# Designing an antibody Fv against BOS complex subunit NOMO1-like

Target, BOS complex subunit NOMO1-like from Hylobates moloch: MGFSVIGRVLNGPEGDGVPEAVVTLNNQIKVKTKADGSFRLENITTGTYTIHAQKEHLYFETVTIKIAPNTPQLADIIATG

Starting Fv, with heavy (H:) and light (L:) chains each numbered sequentially: VH: EVQLVESGGGLVQPGGSLRLSCAASGFTVSSYGMHWVRQAPGKGLEWVGWIYLEFGKIDYADSVKGRFTISADTSKNTAYLQMNSLRAEDTAVYYCARGDRGLAYWGQGTLVTVSS VL: DIQMTQSPSSLSASVGDRVTITCRASQDDFLLLAWYQQKPGKAPKLLIYSTNNLQSGVPSRFSGSGSGTDFTLTISSLQPEDFATYYCQQNSDIPHTFGQGTKVEIK

Here is the predicted structure of the unmutated complex.
């Protein structure tokens, strides 16, 4: 049994959300972002994860993040060029 | 500095058409979500629709779908709201605004009055 | 479509009071909210984005919180310039939707 976390994919540090980006957790769990770049991951347990976003013509670094139940909003995933 | 300036408002009869413009400076309109929000006299805010050209997104509120069209001209750095088949309930101040991390930048608004 | 219901519709408070405005979504779709202040004759001003992020240049007495269907804007110590109408907006789902507004009057 896990919990939900919310995150957001952005088109640069000052950019708007990236709609319909694919967010992948540990190369297994995939979700798509909404119009504002937001997404929700379900059934997540506490731990350290690799997270990666994909959208045509944008670059995102794969990052390692720590997920815990107390603050279920992730740091923004920002396109880097 | 980011600025948005609406123009094109005025008095129009029911069934008529009007095109609003949102001239932008300080950023490229194609790179951000550009929104239209209206406010009828004495009433609250109503989202009308948006365009996010970089990602090919254009969407409308149900109340205007089929009658209003949002577009943008990147060479003029301007977004447009084409309003057709206007009704009395479309009477409002129309704002353009930028962003989807909340609408951080707004124009001054332009009044559209639909009256016989 | 997601409907946003604000409460109260209006309130009166004194300078220095803690003011709380709530916004309820018609369904839980992991929404992120924005909060706006609007004074008569002016365009709205963004206060809070993504539920709990303070917009640049906005005084720290404003804060946002919430998740699921229940969201709150708090003004920790009301000031005379906070006399305005406040709107919530979900901008995660299409169509984006505003609450109906809350008018804050100073006693």
């Amino acid at each position: 049994m896990g919990f939900s976390v919310i995150g957001r994919v952005l088109n640069g540090p000052e950019g708007d959300g990236v709609p319909e980006a694919v967010v992948t957790l540990n190369n297994q769990i995939k979700v798509k972002t909404k119009a504002d770049g937001s997404f929700r991951l379900e059934n997540i347990t506490t731990g350290t994860y690799t997270i990666h976003a994909q959208k045509e013509h944008l670059y995102f670094e794969t990052v390692t993040i720590k997920i815990a139940p107390n603050t279920p909003q992730l740091a923004d995933i920002i396109a880097t060029g | 500095e980011v600025q948005l300036v609406e123009s094109g408002g005025g008095l129009v009869q029911p069934g008529g058409s009007l095109r609003l413009s949102c001239a932008a400076s300080g950023f490229t309109v194609s790179s951000y979500g550009m929104h239209w929000v209206r406010q009828a006299p004495g009433k609250g805010l109503e989202w009308v629709g948006w365009i996010y050209l970089e990602f090919g997104k254009i969407d409308y509120a149900d109340s205007v779908k089929g009658r209003f069209t949002i577009s943008a001209d990147t060479s003029k750095n301007t977004a447009y709201l084409q309003m057709n088949s206007l009704r009395a309930e479309d009477t409002a101040v129309y704002y353009c605004a930028r962003g989807d991390r909340g609408l951080a930048y707004w124009g001054q608004g332009t009044l559209v009055t639909v009256s016989s | 479509d997601i409907q946003m219901t604000q409460s109260p519709s209006s309130l009166s408070a004194s300078v220095g009071d803690r003011v709380t405005i709530t916004c309820r979504a018609s369904q839980d779709d992991f929404l992120l909210l924005a909060w706006y202040q609007q004074k008569p004759g002016k365009a709205p001003k963004l206060l809070i984005y993504s539920t709990n992020n303070l917009q640049s240049g906005v005084p720290s007495r404003f804060s946002g919180s919430g998740s699921g269907t229940d969201f709150t804007l708090t003004i920790s110590s009301l000031q005379p310039e906070d006399f305005a109408t406040y709107y919530c907006q979900q901008n995660s789902d299409i169509p984006h939707t505003f609450g109906q507004g809350t008018k804050v009057e100073i006693k």

All structures and binding changes here are computed predictions, not measurements.

## CDR-L3 and CDR-H2

Consider L:p.Asn91Tyr/L:p.Ser92His. Does it raise, lower, or preserve binding? It lowers predicted binding sharply. In the starting CDR-L3, L:Asn91 grazes target Asp36 and L:Ser92 hydrogen-bonds to it. The mutant cannot be placed reliably, so crowding by the larger rings is only an inference. The starting design stays.

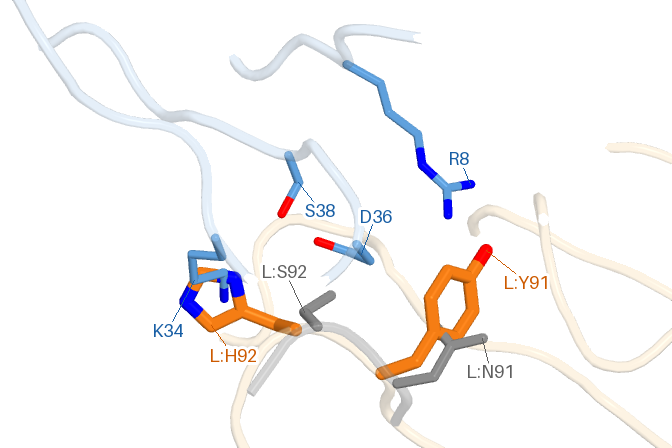
L:p.Asn91Tyr/L:p.Ser92His laid onto the earlier pose, with old side chains gray, new ones orange, and target Arg8, Lys34, Asp36 and Ser38 blue. In every panel, a dashed line is a polar contact in that particular model; the text follows the consensus of the predictions, so the two can differ.

If the starting design acquires H:p.Glu54Ser/L:p.Asn91Ser, which direction does binding move? Upward, the model predicts, and both mutations carry forward. H:Ser54 gives up the glutamate's hydrogen bond to target Asn11, but L:Ser91 forms one to target Asp36. Neighbouring L:Ser92 adds packing against target Lys34 and backbone hydrogen bonds with Ala35 and Asp36. A smaller residue may let CDR-L3 settle closer, though neither mutation is tested alone.

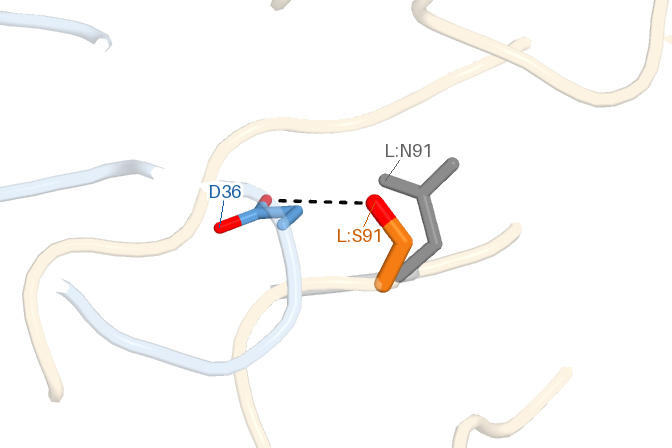
L:p.Asn91Ser beside target Asp36.

What does H:p.Tyr52Asn/L:p.Tyr49Asp do to the interaction? It greatly loosens the modelled interaction and is dropped. H:Tyr52 lies against target Asp16 and Pro19 and hydrogen-bonds to the Gly17 backbone, while framework L:Tyr49 only brushes target Arg8. No dependable pose emerges. Asparagine probably cannot replace the ring's packing, but the new aspartate may also contribute.

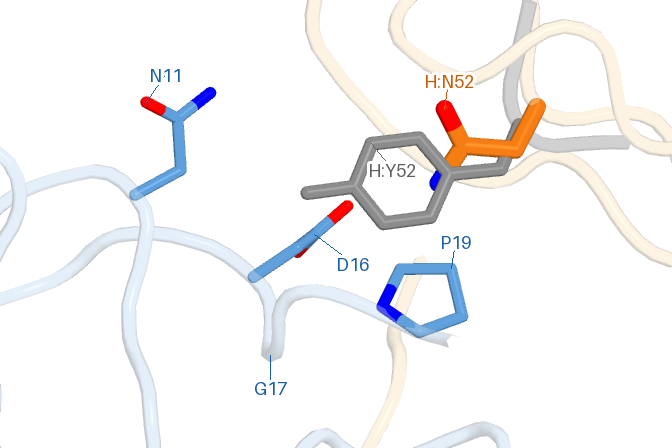
H:p.Tyr52Asn with target Asn11, Asp16, Gly17 and Pro19.

## CDR-H3, CDR-L1 and their neighbours

Consider H:p.Asp100Val/L:p.Phe30Tyr/L:p.Ser92Asn. Does binding rise, fall, or hold? It falls steeply in the prediction, and the set is discarded. H:Val100 gains backbone hydrogen bonds to target Arg8 and Asp16, and H:Arg101 gains a salt bridge to target Asp76. However, L:Tyr30 trades the phenylalanine's contacts with target Lys34 and Phe39 for Ser4. L:Asn92 rests on target Asp36 without the serine's hydrogen bonds, and L:Ser50 releases target Arg8. The light-chain losses plausibly outweigh the gains.

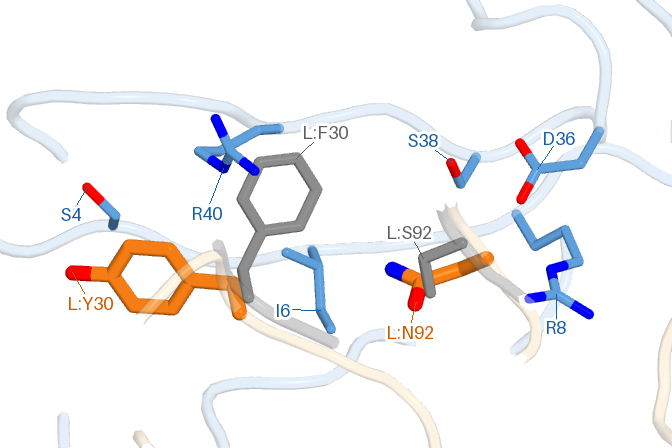
L:p.Phe30Tyr/L:p.Ser92Asn, with the old binder laid onto the new pose, near target Ser4, Ile6, Asp36 and Arg40.

Suppose the best design so far acquires H:p.Tyr52Arg/L:p.Leu32Trp. Where does binding go? Far downward, by computation, so neither is kept. Arginine replaces the ring against target Asp16 and Pro19 with a flexible, charged chain, while tryptophan enlarges a residue already touching target Ser38. Either could spoil the fit, but the new pose is too uncertain to tell.

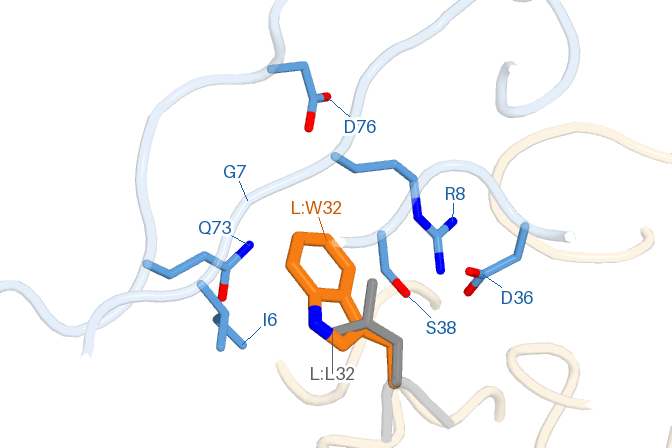
L:p.Leu32Trp among target Ile6, Arg8, Ser38 and Gln73.

What does H:p.Asp100Gly/H:p.Gly102Ala/H:p.Ala104Lys do to the interaction? It tightens the predicted interaction, and all three are kept. H:Asp100 only skims target Glu14, Gly15 and Asp16, whereas H:Gly100 makes backbone hydrogen bonds to target Arg8 and Asp16. H:Arg101 also gains a salt bridge to target Asp76. Valine allows these bonds too, suggesting that they follow from removing a negative charge beside an acidic loop. H:Ala102 and H:Lys104 make no lasting contact but could act indirectly. Elsewhere, L:Leu32 shifts from target Ser38 to Ile6, and L:Ser91 loses its bond to target Asp36.

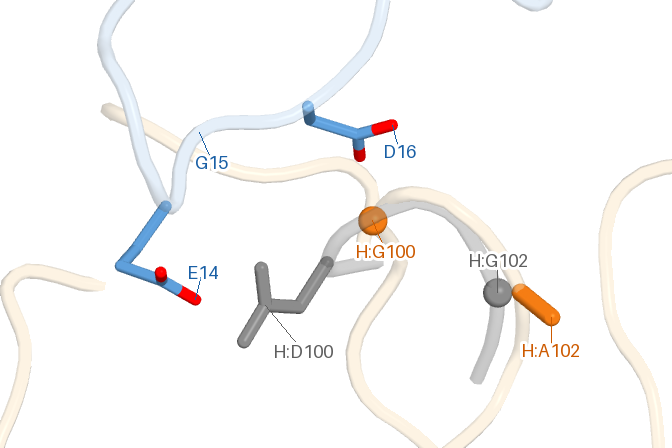
H:p.Asp100Gly/H:p.Gly102Ala with target Glu14, Gly15 and Asp16.

Consider H:p.Arg101Asn/L:p.Ser92Phe. Does it raise, lower, or preserve binding? It lowers computed binding greatly and is rejected. H:Arg101 lies along target Leu10, hydrogen-bonds with Arg8 and the Pro13 backbone, and pairs with Asp76. Asparagine lacks that reach and charge, and phenylalanine lacks the hydroxyl that L:Ser92 offers target Asp36. Without a trustworthy mutant pose, both explanations remain tentative.

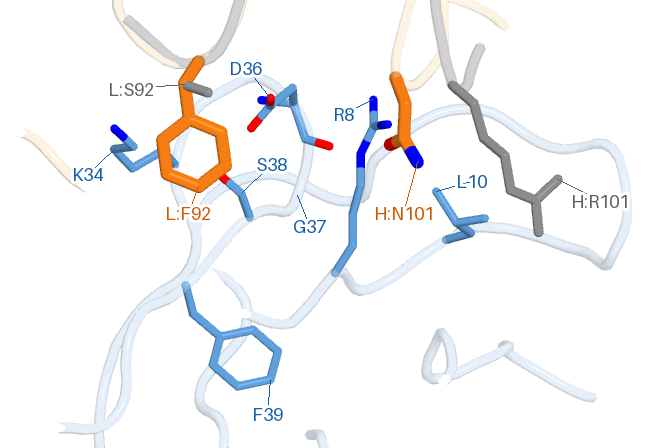
H:p.Arg101Asn/L:p.Ser92Phe laid onto the earlier pose, near target Arg8, Leu10, Lys34 and Asp36.

## Around CDR-H2

If the best design so far acquires H:p.Tyr52Leu/H:p.Gly100Arg/L:p.Asp29Glu, which way does binding move? Downward in the model, so the set is dropped. H:Leu52 still touches target Pro19 but loses Asp16 and Gly17. H:Arg100 exchanges the glycine's backbone hydrogen bonds for a salt bridge to target Glu14. L:Glu29 keeps the backbone bond to target Lys34 but not the salt bridge, and H:Lys57 parts from target Glu20. The new charge pair apparently cannot repay these losses.

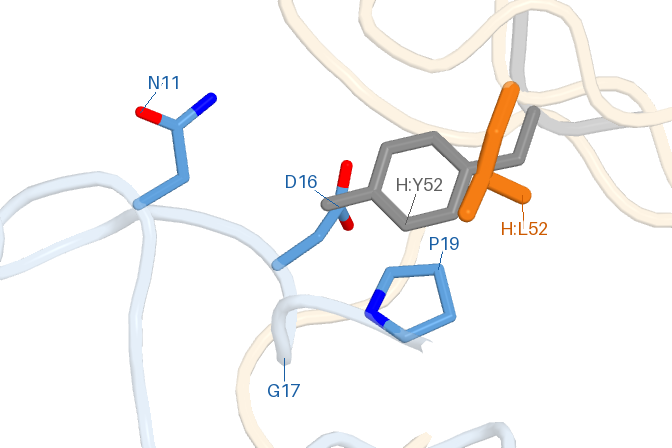
H:p.Tyr52Leu with target Asn11, Asp16, Gly17 and Pro19.

What does H:p.Tyr52Trp/H:p.Gly100Leu/L:p.Asn52Lys do to the interaction? It is predicted to loosen it severely and is set aside. The mutations replace the tyrosine bonded to target Gly17, the glycine bonded to target Arg8 and Asp16, and the CDR-L2 asparagine bonded to target Gln73. Each replacement is larger, so crowding is plausible, although no reliable structure shows it.

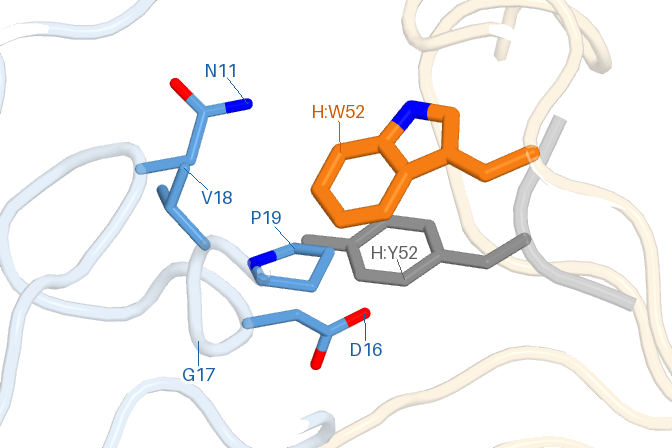
H:p.Tyr52Trp with target Asn11, Asp16, Gly17, Val18 and Pro19.

Consider H:p.Leu53Thr/L:p.His96Pro. Does binding rise, fall, or hold? Predicted binding rises, and both mutations carry forward. Neither position, in CDR-H2 and CDR-L3 respectively, touches the target steadily before or after, though H:Tyr32 gains packing against target Asp16. The contacts explain little here. A smaller polar side chain or a rigid proline might favor a useful loop shape.

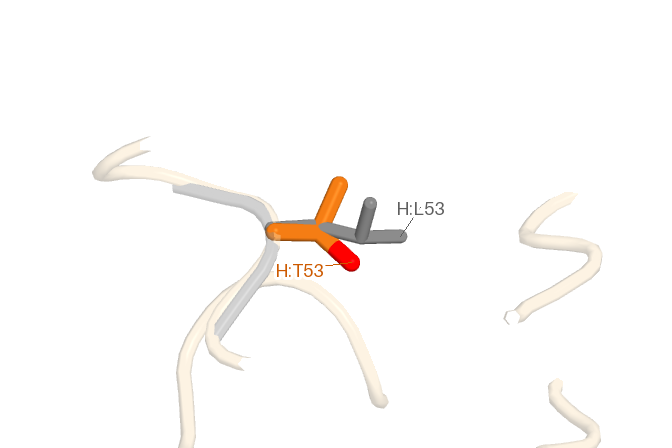
H:p.Leu53Thr, with no target residue close enough to draw.

## Around CDR-H1 and CDR-L1

Suppose the best design so far acquires H:p.Gly33Met/L:p.Phe30Trp. Where does binding go? Steeply downward, the model says, and neither is retained. H:Met33 keeps the backbone hydrogen bond to target Asp16 and adds packing there, while L:Trp30 adds target Ser38 to the phenylalanine's contacts. Yet H:Ser31 and H:Tyr52 lose their hydrogen bonds to target Asn11, and H:Tyr32 loses its bond to the target Glu14 backbone. Extra bulk may pry neighbouring polar contacts apart.

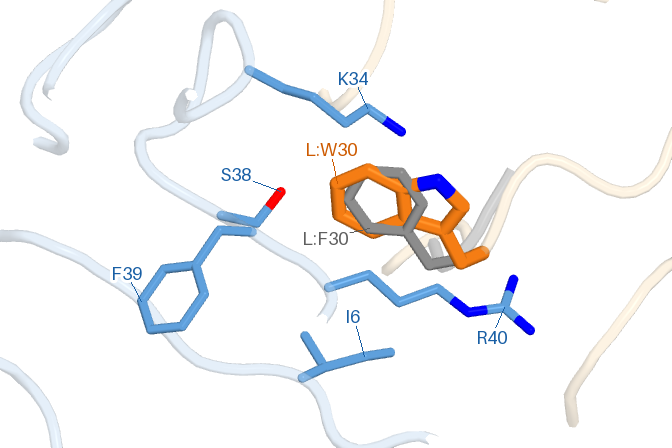
L:p.Phe30Trp with target Ile6, Lys34, Ser38, Phe39 and Arg40.

What does L:p.Leu31Pro/L:p.Ser92Thr do to the interaction? Nothing notable: the predicted interaction holds, and the best design so far stays unchanged. L:Leu31 grazes target Lys34, whereas proline sits against Ile6 and Ser38. L:Thr92 retains a hydroxyl and the bond to target Asp36, adding a bond to Ser38 and packing against Lys34. L:Phe30, however, loses target Lys34 and Phe39, perhaps cancelling the gains.

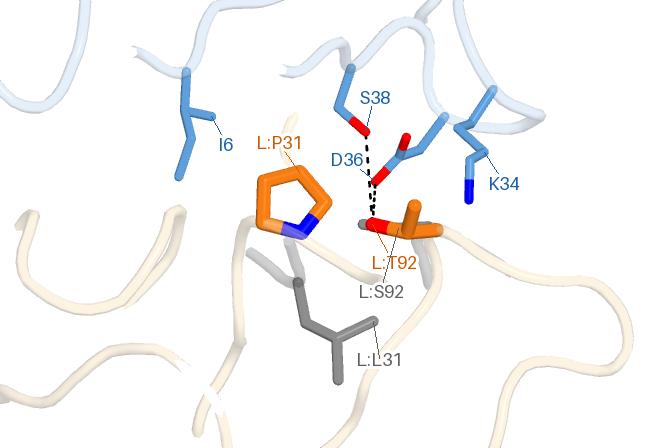
L:p.Leu31Pro/L:p.Ser92Thr with target Ile6, Lys34, Asp36 and Ser38.

Consider H:p.Tyr32Ala/H:p.Lys57Leu/L:p.Ser91Asn. Does it raise, lower, or preserve binding? It lowers modelled binding sharply and is discarded. Alanine removes a side chain that covers target Gly15 and Asp16 and hydrogen-bonds to the Glu14 backbone. Leucine cannot keep the lysine's salt bridge to target Glu20, and L:Asn91 restores the starting residue near target Asp36. The mutant's placement is uncertain, and the effects cannot be separated.

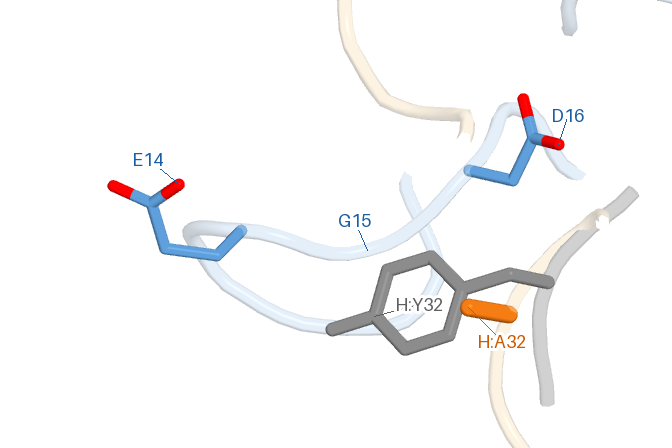
H:p.Tyr32Ala with target Glu14, Gly15 and Asp16.

If the best design so far acquires L:p.Phe30Pro/L:p.Leu32Phe, which direction does binding move? It is expected to move far downward, so the pair is dropped. L:Phe30 spans target Ile6, Lys34, Phe39 and Arg40, and L:Leu32 also meets Ile6. Proline probably cannot cover that surface, and a ring farther along the loop need not substitute. No credible pose is available to check this.

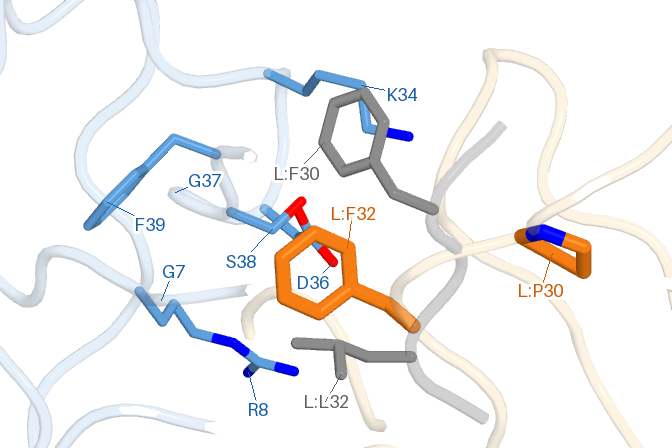
L:p.Phe30Pro/L:p.Leu32Phe laid onto the earlier pose, near target Arg8, Lys34, Ser38 and Phe39.

What does H:p.Arg98Ser/L:p.Leu32Ala do to the interaction? It greatly loosens the computed interaction and is not kept. The shorter side chains give up the faint contact of H:Arg98 with target Glu14 and the packing of L:Leu32 against target Ile6. Hydrogen bonds also vanish from H:Ser31 and H:Tyr52 to target Asn11, and from H:Gly100 to target Asp16. Residues with modest contacts may therefore help position other parts of the interface.

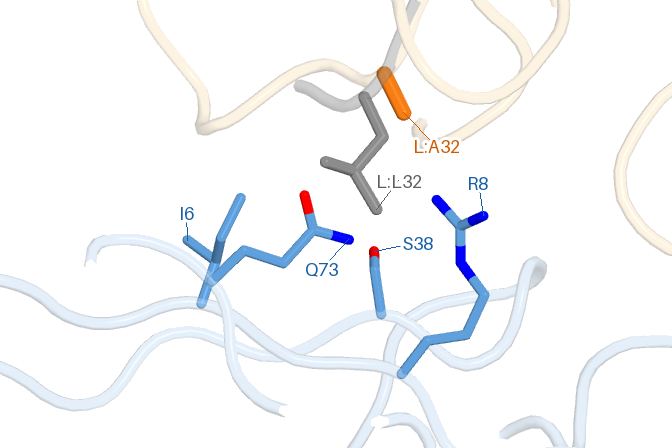
L:p.Leu32Ala with target Ile6, Arg8, Ser38 and Gln73.

## The whole interface

The best design overall: VH: EVQLVESGGGLVQPGGSLRLSCAASGFTVSSYGMHWVRQAPGKGLEWVGWIYTSFGKIDYADSVKGRFTISADTSKNTAYLQMNSLRAEDTAVYYCARGGRALKYWGQGTLVTVSS VL: DIQMTQSPSSLSASVGDRVTITCRASQDDFLLLAWYQQKPGKAPKLLIYSTNNLQSGVPSRFSGSGSGTDFTLTISSLQPEDFATYYCQQSSDIPPTFGQGTKVEIK

It carries H:p.Leu53Thr/H:p.Glu54Ser/H:p.Asp100Gly/H:p.Gly102Ala/H:p.Ala104Lys and L:p.Asn91Ser/L:p.His96Pro. Its interface is modelled with confidence, and its predicted binding is far better than that of the start.

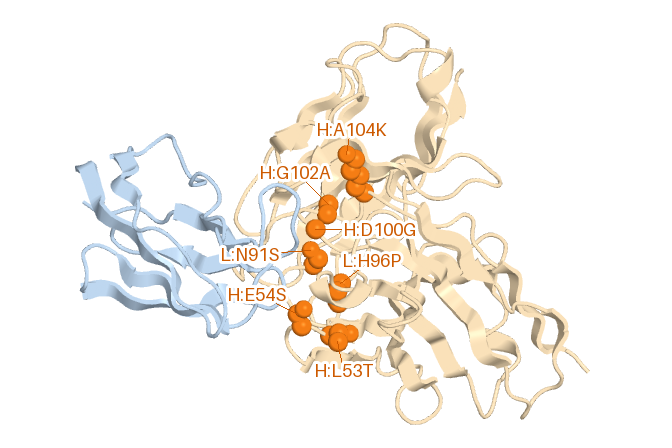
The final complex, with the target pale blue, the binder pale orange, and side chains that differ from the start as orange spheres.

What does this target want from a binder? Because the mutations come in groups, preferences at single positions are inferences. Along the target stretch from Asn11 to Pro19, the predictions favor tyrosines that both pack and hydrogen-bond, H:Tyr32 and H:Tyr52, together with the small H:Gly33 and H:Gly100, whose backbones reach target Asp16. H:Phe55 adds aromatic packing but is never varied. Long, positive side chains, H:Lys57 and H:Arg101, meet target Glu20 and Asp76 respectively.

On the light chain, the predictions favor hydrophobic L:Phe30 and L:Leu32 over target Ile6, and retain acidic L:Asp29 and L:Asp93 beside target Lys34. Near target Asp36 they favor small hydroxyl side chains, L:Ser91 and either L:Ser92 or L:Thr92. They disfavor adding bulk at these glycines and serines, exchanging the central aromatic rings even for other rings, and gaining local packing at the cost of surrounding hydrogen bonds.